Substitutions in a minibinder directed at adenylosuccinate synthetase

The target is adenylosuccinate synthetase from Bacteroidota, possibly a single domain of the enzyme.

Target sequence: MHRYGIAPNKLERIIGIFKAYCTRVGSGPFPTELSDDVGTKMRDIGHEYGATTGRERRCGWLDLPALKYSIMINGVTELCMMKADVLDSFDEIQVCTHYQIGEEKFNYFPFEISEKLNLYIEIFKVGIQILPNLRTKTIFH

Starting binder sequence: MELIRIKVEIDGEEVEVLAPPFTGKSKNMRKFFYFDPRTNRLYLIIRRRDPKTGEITANVIDIDDDLQ

The predicted pose of the binder on its target:
């Protein structure tokens, strides 16, 4: 039980700004990255090109462990989710909800990633809930 | 597009969330994510507007609900 240094129940409001899907400009691990037609459609509808360079951004579905990590370290209390209109163009929306290394499942972003990182991806069809599909994606450092 | 504040019922509690408005190509249906930092849960919210009556409803899907 903690009694010192606590404001009297008023929480600081910190608004985090996120997109409804993930993008990355540089190299590095991107667990939910799409390299298929879905990724291309997402990029085109979301205009995910560098404003100056015209370079394509890497696009993929929402990565919940990574989002939760970003929310935690930044102290976010309210999510301002941008570009949700991009989702309007998809009948199916996927979300990575967990990672797996060996037999261990976890829902946080690891500070240290082995060469084999499996994804648990849930698929949601608009107006109909579809059972989750497990997708395995190996991530290398 | 400017987000609006709406009220959505989640687990029997009315929650204020930021949502995209019904505009343009998405005049009768919008889908977006809401993250509740108090419970650490992500929801998919699907808002629909009946084009005949203007009635607005919301389906709230708890994305973490089916995990083991």
């Amino acid at each position: 039980m903690h009694r010192y240094g606590i404001a009297p129940n008023k929480l600081e409001r910190i608004i985090g700004i996120f997109k409804a899907y993930c993008t990355r400009v540089g190299s590095g691990p991107f667990p939910t990255e799409l390299s298929d037609d879905v990724g291309t459609k997402m990029r085109d509808i979301g205009h995910e090109y560098g404003a100056t360079t015209g370079r394509e951004r890497r696009c993929g579905w929402l990565d919940l462990p990574a989002l939760k990590y970003s929310i935690m370290i930044n102290g976010v209390t309210e999510l301002c989710m941008m570009k949700a209109d991009v989702l309007d163009s998809f009948d199916e929306i996927q979300v990575c909800t967990h990672y797996q290394i060996g037999e261990e499942k976890f829902n946080y972003f690891p500070f240290e990633i082995s060469e084999k990182l499996n994804l648990y991806i849930e698929i949601f069809k608009v107006g109909i809930q579809i059972l989750p599909n497990l997708r395995t994606k190996t991530i290398f450092h | 597009m400017e987000l609006i504040r709406i009220k959505v019922e989640i687990d029997g509690e009315e929650v204020e969330v930021l949502a995209p408005p019904f505009t343009g190509k998405s005049k009768n249906m919008r889908k977006f994510f809401y993250f509740d930092p108090r419970t650490n849960r992500l929801y998919l919210i699907i808002r629909r507007r009946d084009p005949k009556t203007g009635e607005i409803t919301a389906n709230v899907i708890d994305i973490d609900d089916d995990l083991q």

All structures and binding effects are evaluated by computation, and none is measured.

Design 1 introduces L18->D, R30->A, F33->Y and L67->S into the starting binder, the first parent sequence. The predicted interaction suffers, and no reliable complex emerges. In the parent, binder R30 forms a salt bridge with target D88, L18 rests against target E78, and F33 fills a hydrophobic pocket. Removing the bridge and placing an acid beside E78 may both be costly, but the effects cannot be separated.

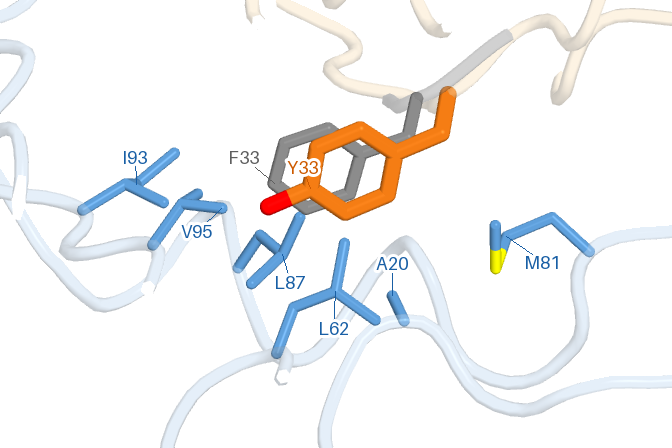
F33->Y beside target A20, L62, M81, L87, I93 and V95, with the old side chain gray, the new one orange and target residues blue. Only one of the repeated predictions is pictured each time, with dashes for its possible hydrogen bonds; the text counts only contacts that most of the models share.

Design 2 carries L3->K, L18->K, S26->L and F33->Y, and is predicted to associate about as readily as the parent sequence. Binder K3 gains a hydrogen bond to the target M81 backbone, while position 26 loses one to target D88 and both contacts with target E78 lapse. Y33 retains the packing against target A20, L62, M81, L87 and V95, suggesting that this pocket accepts either aromatic ring.

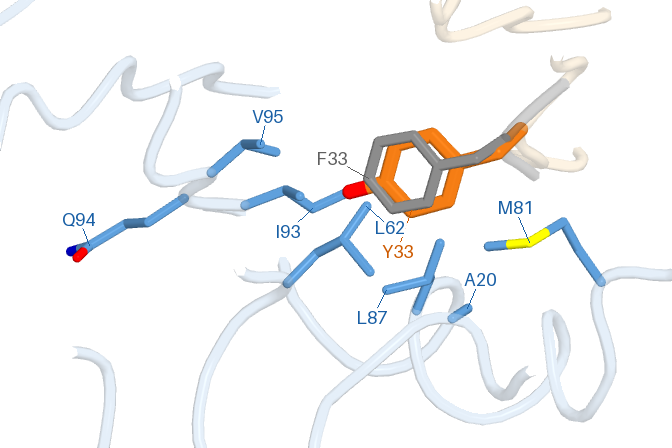
F33->Y with target A20, L62, M81, L87 and V95.

Design 3, with K25->E, P37->F, I56->V and D66->E, is predicted to be stronger and becomes the parent sequence. Proline at binder loop position 37 touches only target T77, whereas phenylalanine spreads across target I71, V76, T77, E78 and L79. Burial of this largely nonpolar patch is the likeliest source of the gain, since positions 25 and 56 make no lasting contact and E66 merely approaches the like-charged target E122.

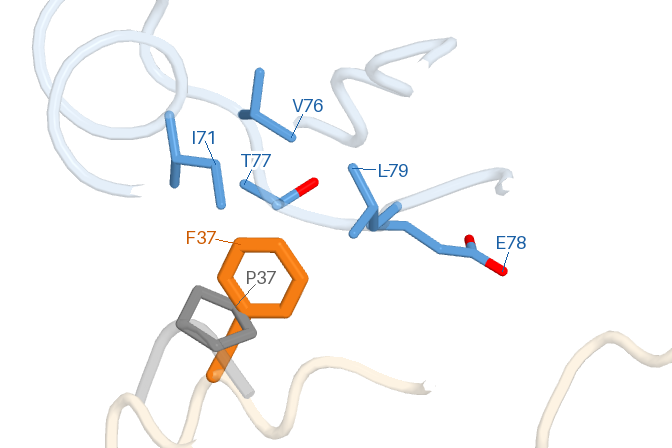
P37->F with target I71, V76, T77, E78 and L79.

In design 4, M29->E and F37->Y together disfavor predicted binding. Binder Y37 keeps only target T77, perhaps because its hydroxyl is poorly accommodated on the patch. Position 29 grazes target D88 before and after, so the added negative charge may also contribute.

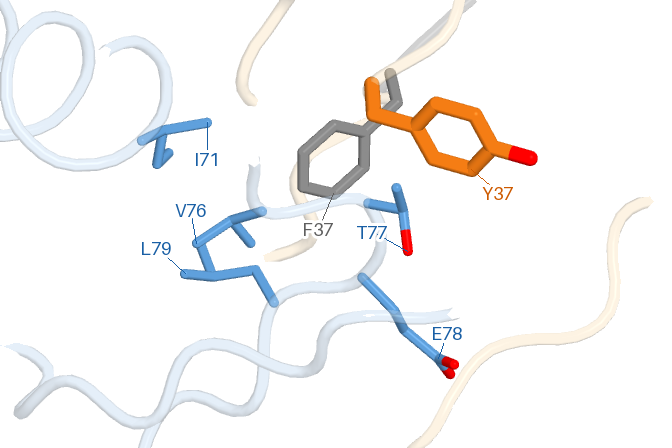
F37->Y with target I71, V76, T77, E78 and L79.

Design 5, the F33->Y, N59->H, I61->W and D65->S mutant, should bind much as the parent sequence does. Binder Y33 again preserves the pocket contacts. In a shifted pose, strand position 61 exchanges target T136 for F124, while positions 59 and 65 stay off the target.

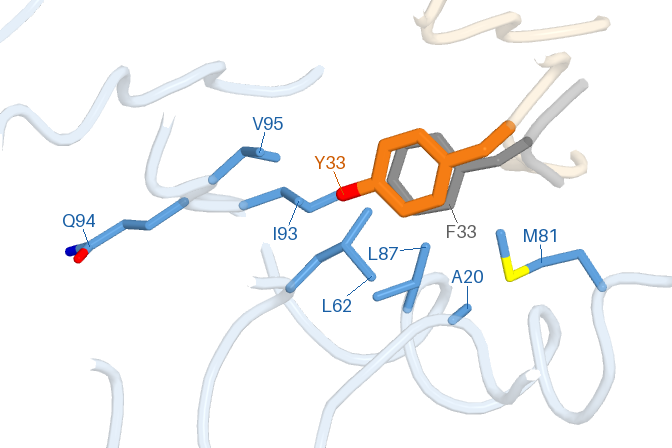
F33->Y among target A20, L62, M81, L87 and V95.

Design 6 combines L18->I, F33->E, F35->A and I63->L. The predicted interaction suffers severely, leaving no dependable pose. Binder F33 and F35 project from the same face of a strand, with F35 covering target K68, I71 and L79. Putting a charge into the pocket and removing the adjacent ring probably dismantles the hydrophobic core of the interface.

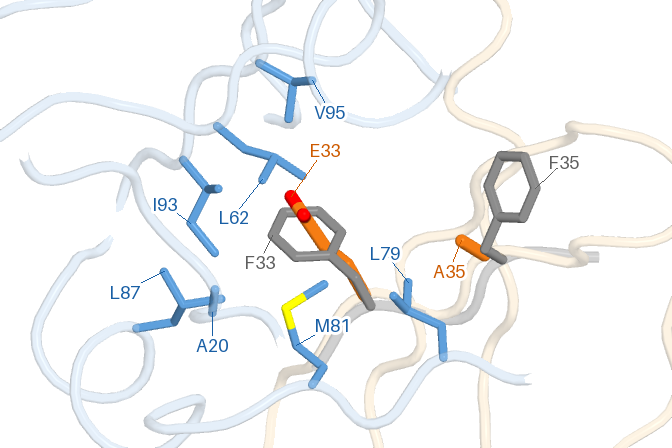
F33->E and F35->A, overlaid on the parent pose, with target L62, L79, M81, L87 and V95.

Design 7, bearing I4->L, F37->P, I63->V and E66->D, is expected to associate less readily than the parent sequence. Binder V63 still packs against target V95 and F124, but P37 retreats to target T77 and F33 loses target A20 as the pose moves. This is consistent with a need for the ring at 37, although position 66 also reverts.

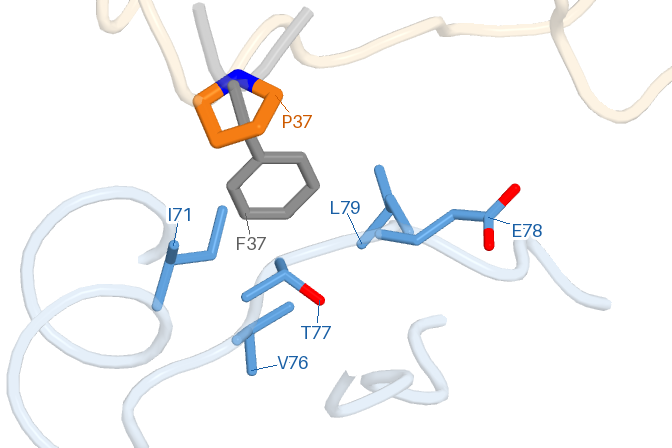
F37->P with target I71, V76, T77, E78 and L79.

Design 8, with F33->R, F37->Y, D65->G and E66->D, is predicted to be far weaker and cannot be docked with confidence. Arginine at binder position 33 would bring charge into the nonpolar pocket, as glutamate does in design 6. Tyrosine at 37 and a helix-loosening glycine at 65 may add to the loss.

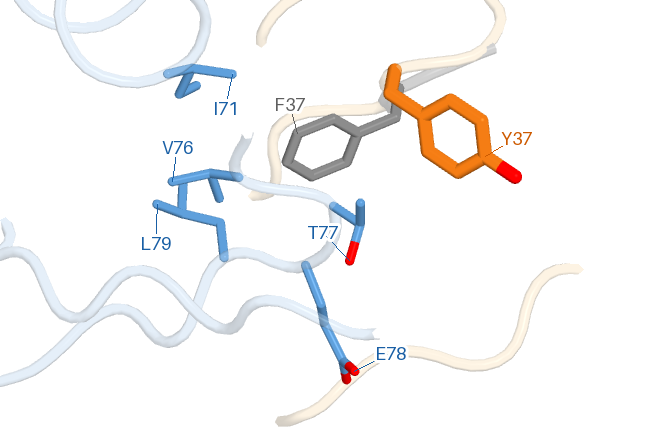
F37->Y, overlaid on the parent pose, with target I71, V76, T77, E78 and L79.

In design 9, M29->R, F37->P, V56->I and E66->D disfavor binding in the model. Binder R29 only brushes target D88, and D66 gains a hydrogen bond to target H98. That bond apparently cannot compensate for P37 again contacting only target T77.

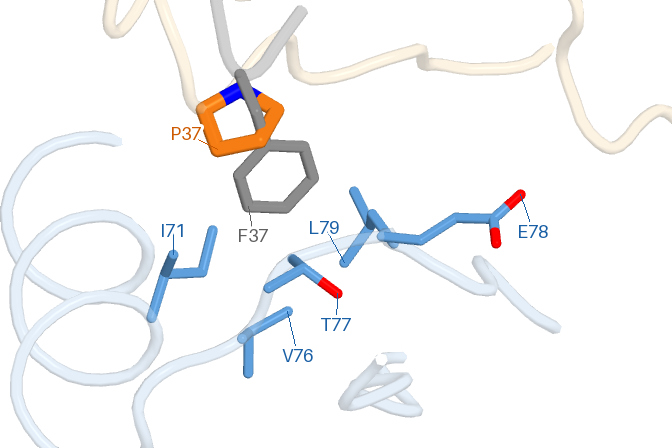
F37->P beside target I71, V76, T77, E78 and L79.

Design 10, the F32->L mutant, should bind about as well as the parent sequence. Although it neighbors F33 in the binder strand, position 32 only skims target A84 with either side chain, so its ring appears dispensable.

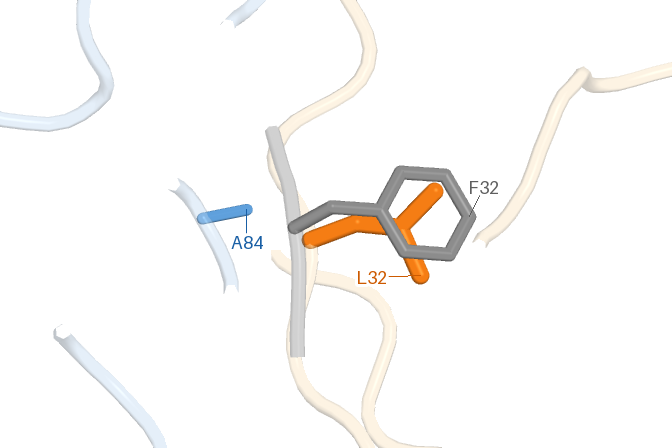
F32->L with target A84.

Design 11 makes the single substitution D64->E. The predicted interaction benefits greatly, and this becomes the parent sequence. Both acids at this binder helix position form a salt bridge with target K68, but glutamate, longer by one methylene, also packs against target L64. The extra reach may let the binder settle differently: in the new pose, its M29 and K31 meet target I130, and its R48 hydrogen bonds to the target L131 backbone.

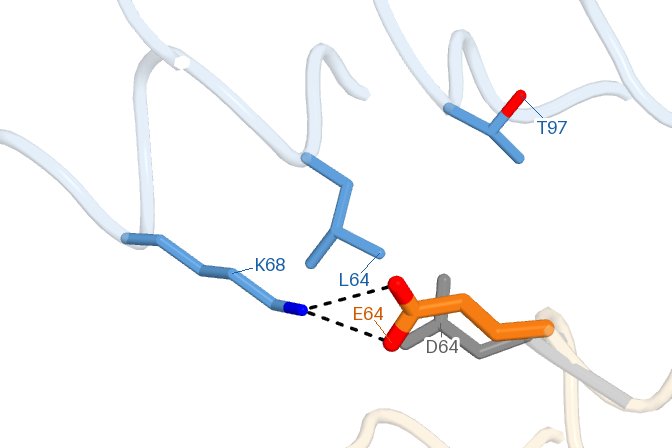
D64->E with target L64, K68 and T97.

Design 12, carrying F37->L and I46->T, is predicted to associate less readily than the parent sequence. Binder L37 covers most of the patch but misses target V76, and the smaller, polar T46 leaves target T136. Contacts with target I128 and I130 also lapse as the pose shifts. Either substitution could be responsible.

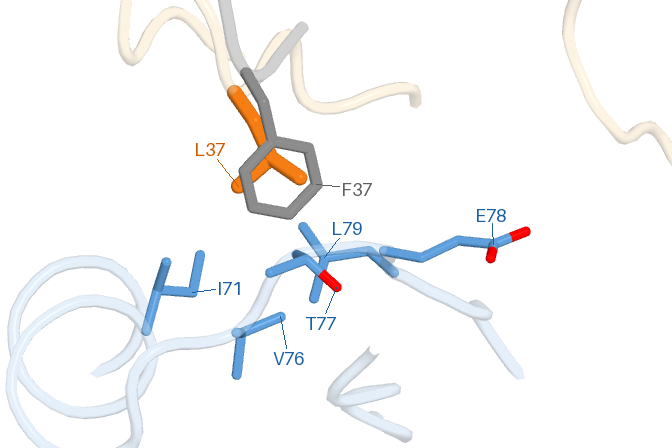
F37->L with target I71, V76, T77, E78 and L79.

Design 13, N59->E, is computed to be weaker than the parent sequence. Binder N59 lightly touches target T136, whereas glutamate finds no stable partner. The pose shifts, breaking the binder's K31 contact with target I130 and its R48 hydrogen bond, so the cost may be indirect.

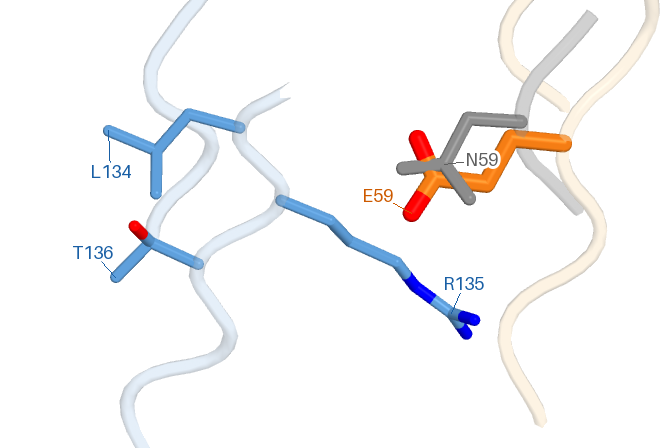
N59->E with target L134, R135 and T136.

In design 14, D65->K in the binder helix disfavors predicted binding. Neither residue has a lasting target contact, so local interactions do not explain the result. The binder nevertheless moves and loses packing against target I128 and I130.

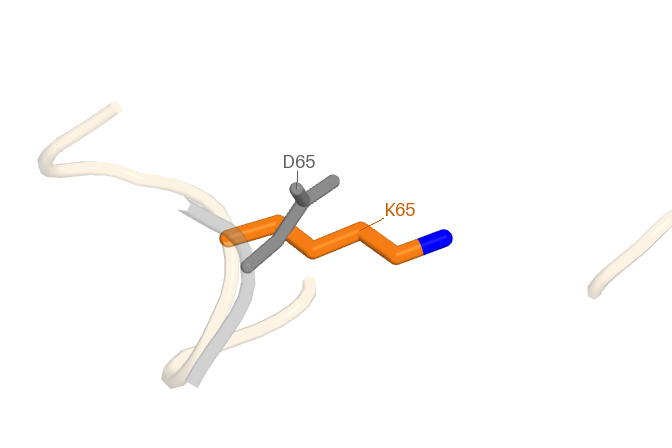
D65->K, with no target residue near enough to draw.

Design 15, the R30->F and N40->M mutant, should bind less avidly than the parent sequence. Binder F30 cannot replace the salt bridge to target D88, and M40 keeps the backbone hydrogen bond to target K68 but no longer packs against it. These losses plausibly accompany one another in weakening the interface, and the shifted binder also releases target I128 and I130.

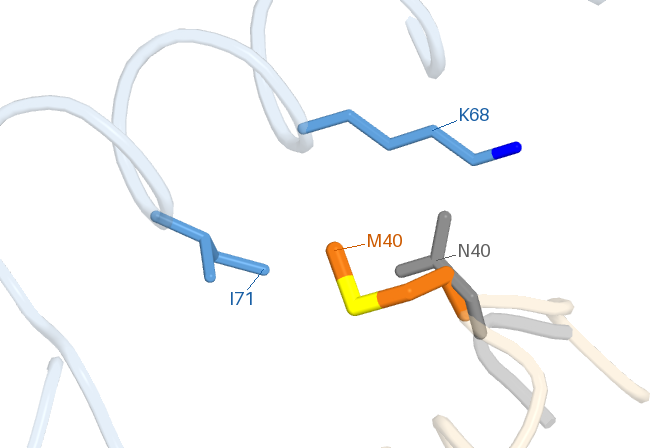
N40->M with target K68 and I71.

Design 16 pairs K31->H with R48->K. The predicted interaction suffers sharply. Binder K31 hydrogen bonds to the backbone of target L87 and F90 while packing against target L87, D88 and I130. Histidine, shorter and mostly neutral, loses this arrangement, instead touching target I93 and V126 and bonding through its backbone to target D88. K48 also drops the bond to target L131, so the two effects are confounded.

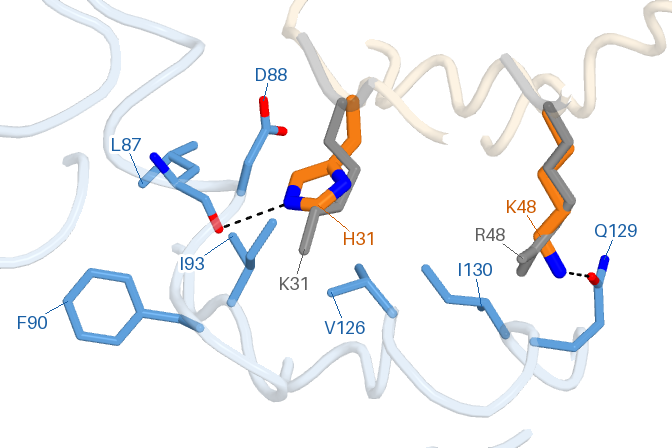
K31->H and R48->K with target L87, D88, F90, I93, V126 and I130.

Design 17, with P21->A and L67->A, is predicted to associate more readily than the parent sequence and replaces it. Binder position 21 stays clear of the target, while A67 packs against target T97, where leucine has no stable contact. The smaller residue may let the helix approach more closely, as binder E66 now hydrogen bonds to target T138. Binder M1 and K31 gain target A84 and I93, respectively. The R48 hydrogen bond is lost, which suggests that K31 matters more in design 16.

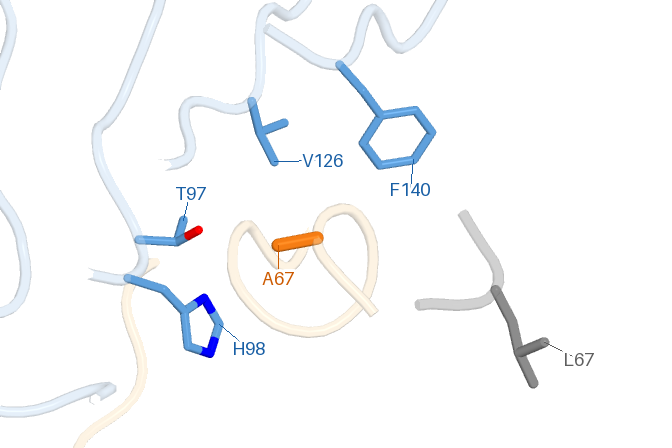
L67->A, with the earlier binder overlaid on the new pose, beside target T97, H98, V126 and F140.

Design 17 is the best overall, with a confidently modelled interface and much stronger predicted binding than the starting binder. It carries P21->A, K25->E, P37->F, I56->V, D64->E, D66->E and L67->A.

Final binder sequence: MELIRIKVEIDGEEVEVLAPAFTGESKNMRKFFYFDFRTNRLYLIIRRRDPKTGEVTANVIDIEDEAQ

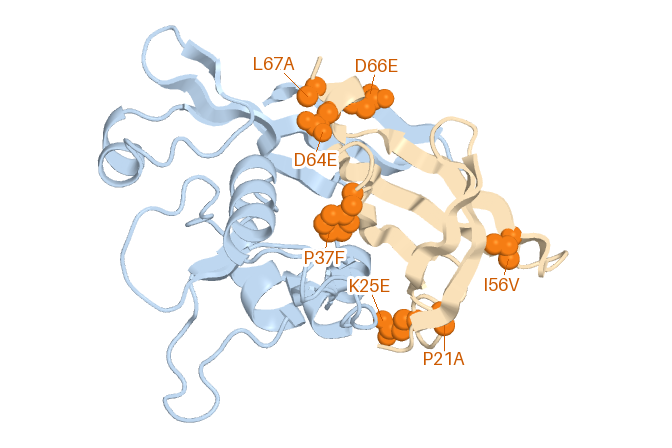
The final complex, with the target pale blue, the binder pale orange and side chains differing from the start as orange spheres.

For this target, the predictions favor an aromatic core flanked by well-placed charges. Binder position 33 suits phenylalanine or tyrosine in the pocket around target L62, M81 and L87, with F35 alongside on target I71 and L79. Position 37 does best as phenylalanine, covering target I71 and V76 through L79. Around these, the models favor lysine at 31 for the target L87 and F90 backbone, arginine at 30 for target D88, and glutamate at 64 for target L64 and K68, the clearest gain from a single substitution. Nonpolar contact with target I128 and I130 and a small residue at binder position 67 also accompany the best design.

The predictions disfavor E59 and K65 in the binder. They also argue against charge at 33, alanine at 35, histidine at 31, and proline, tyrosine or leucine at 37, although these appear only alongside other substitutions.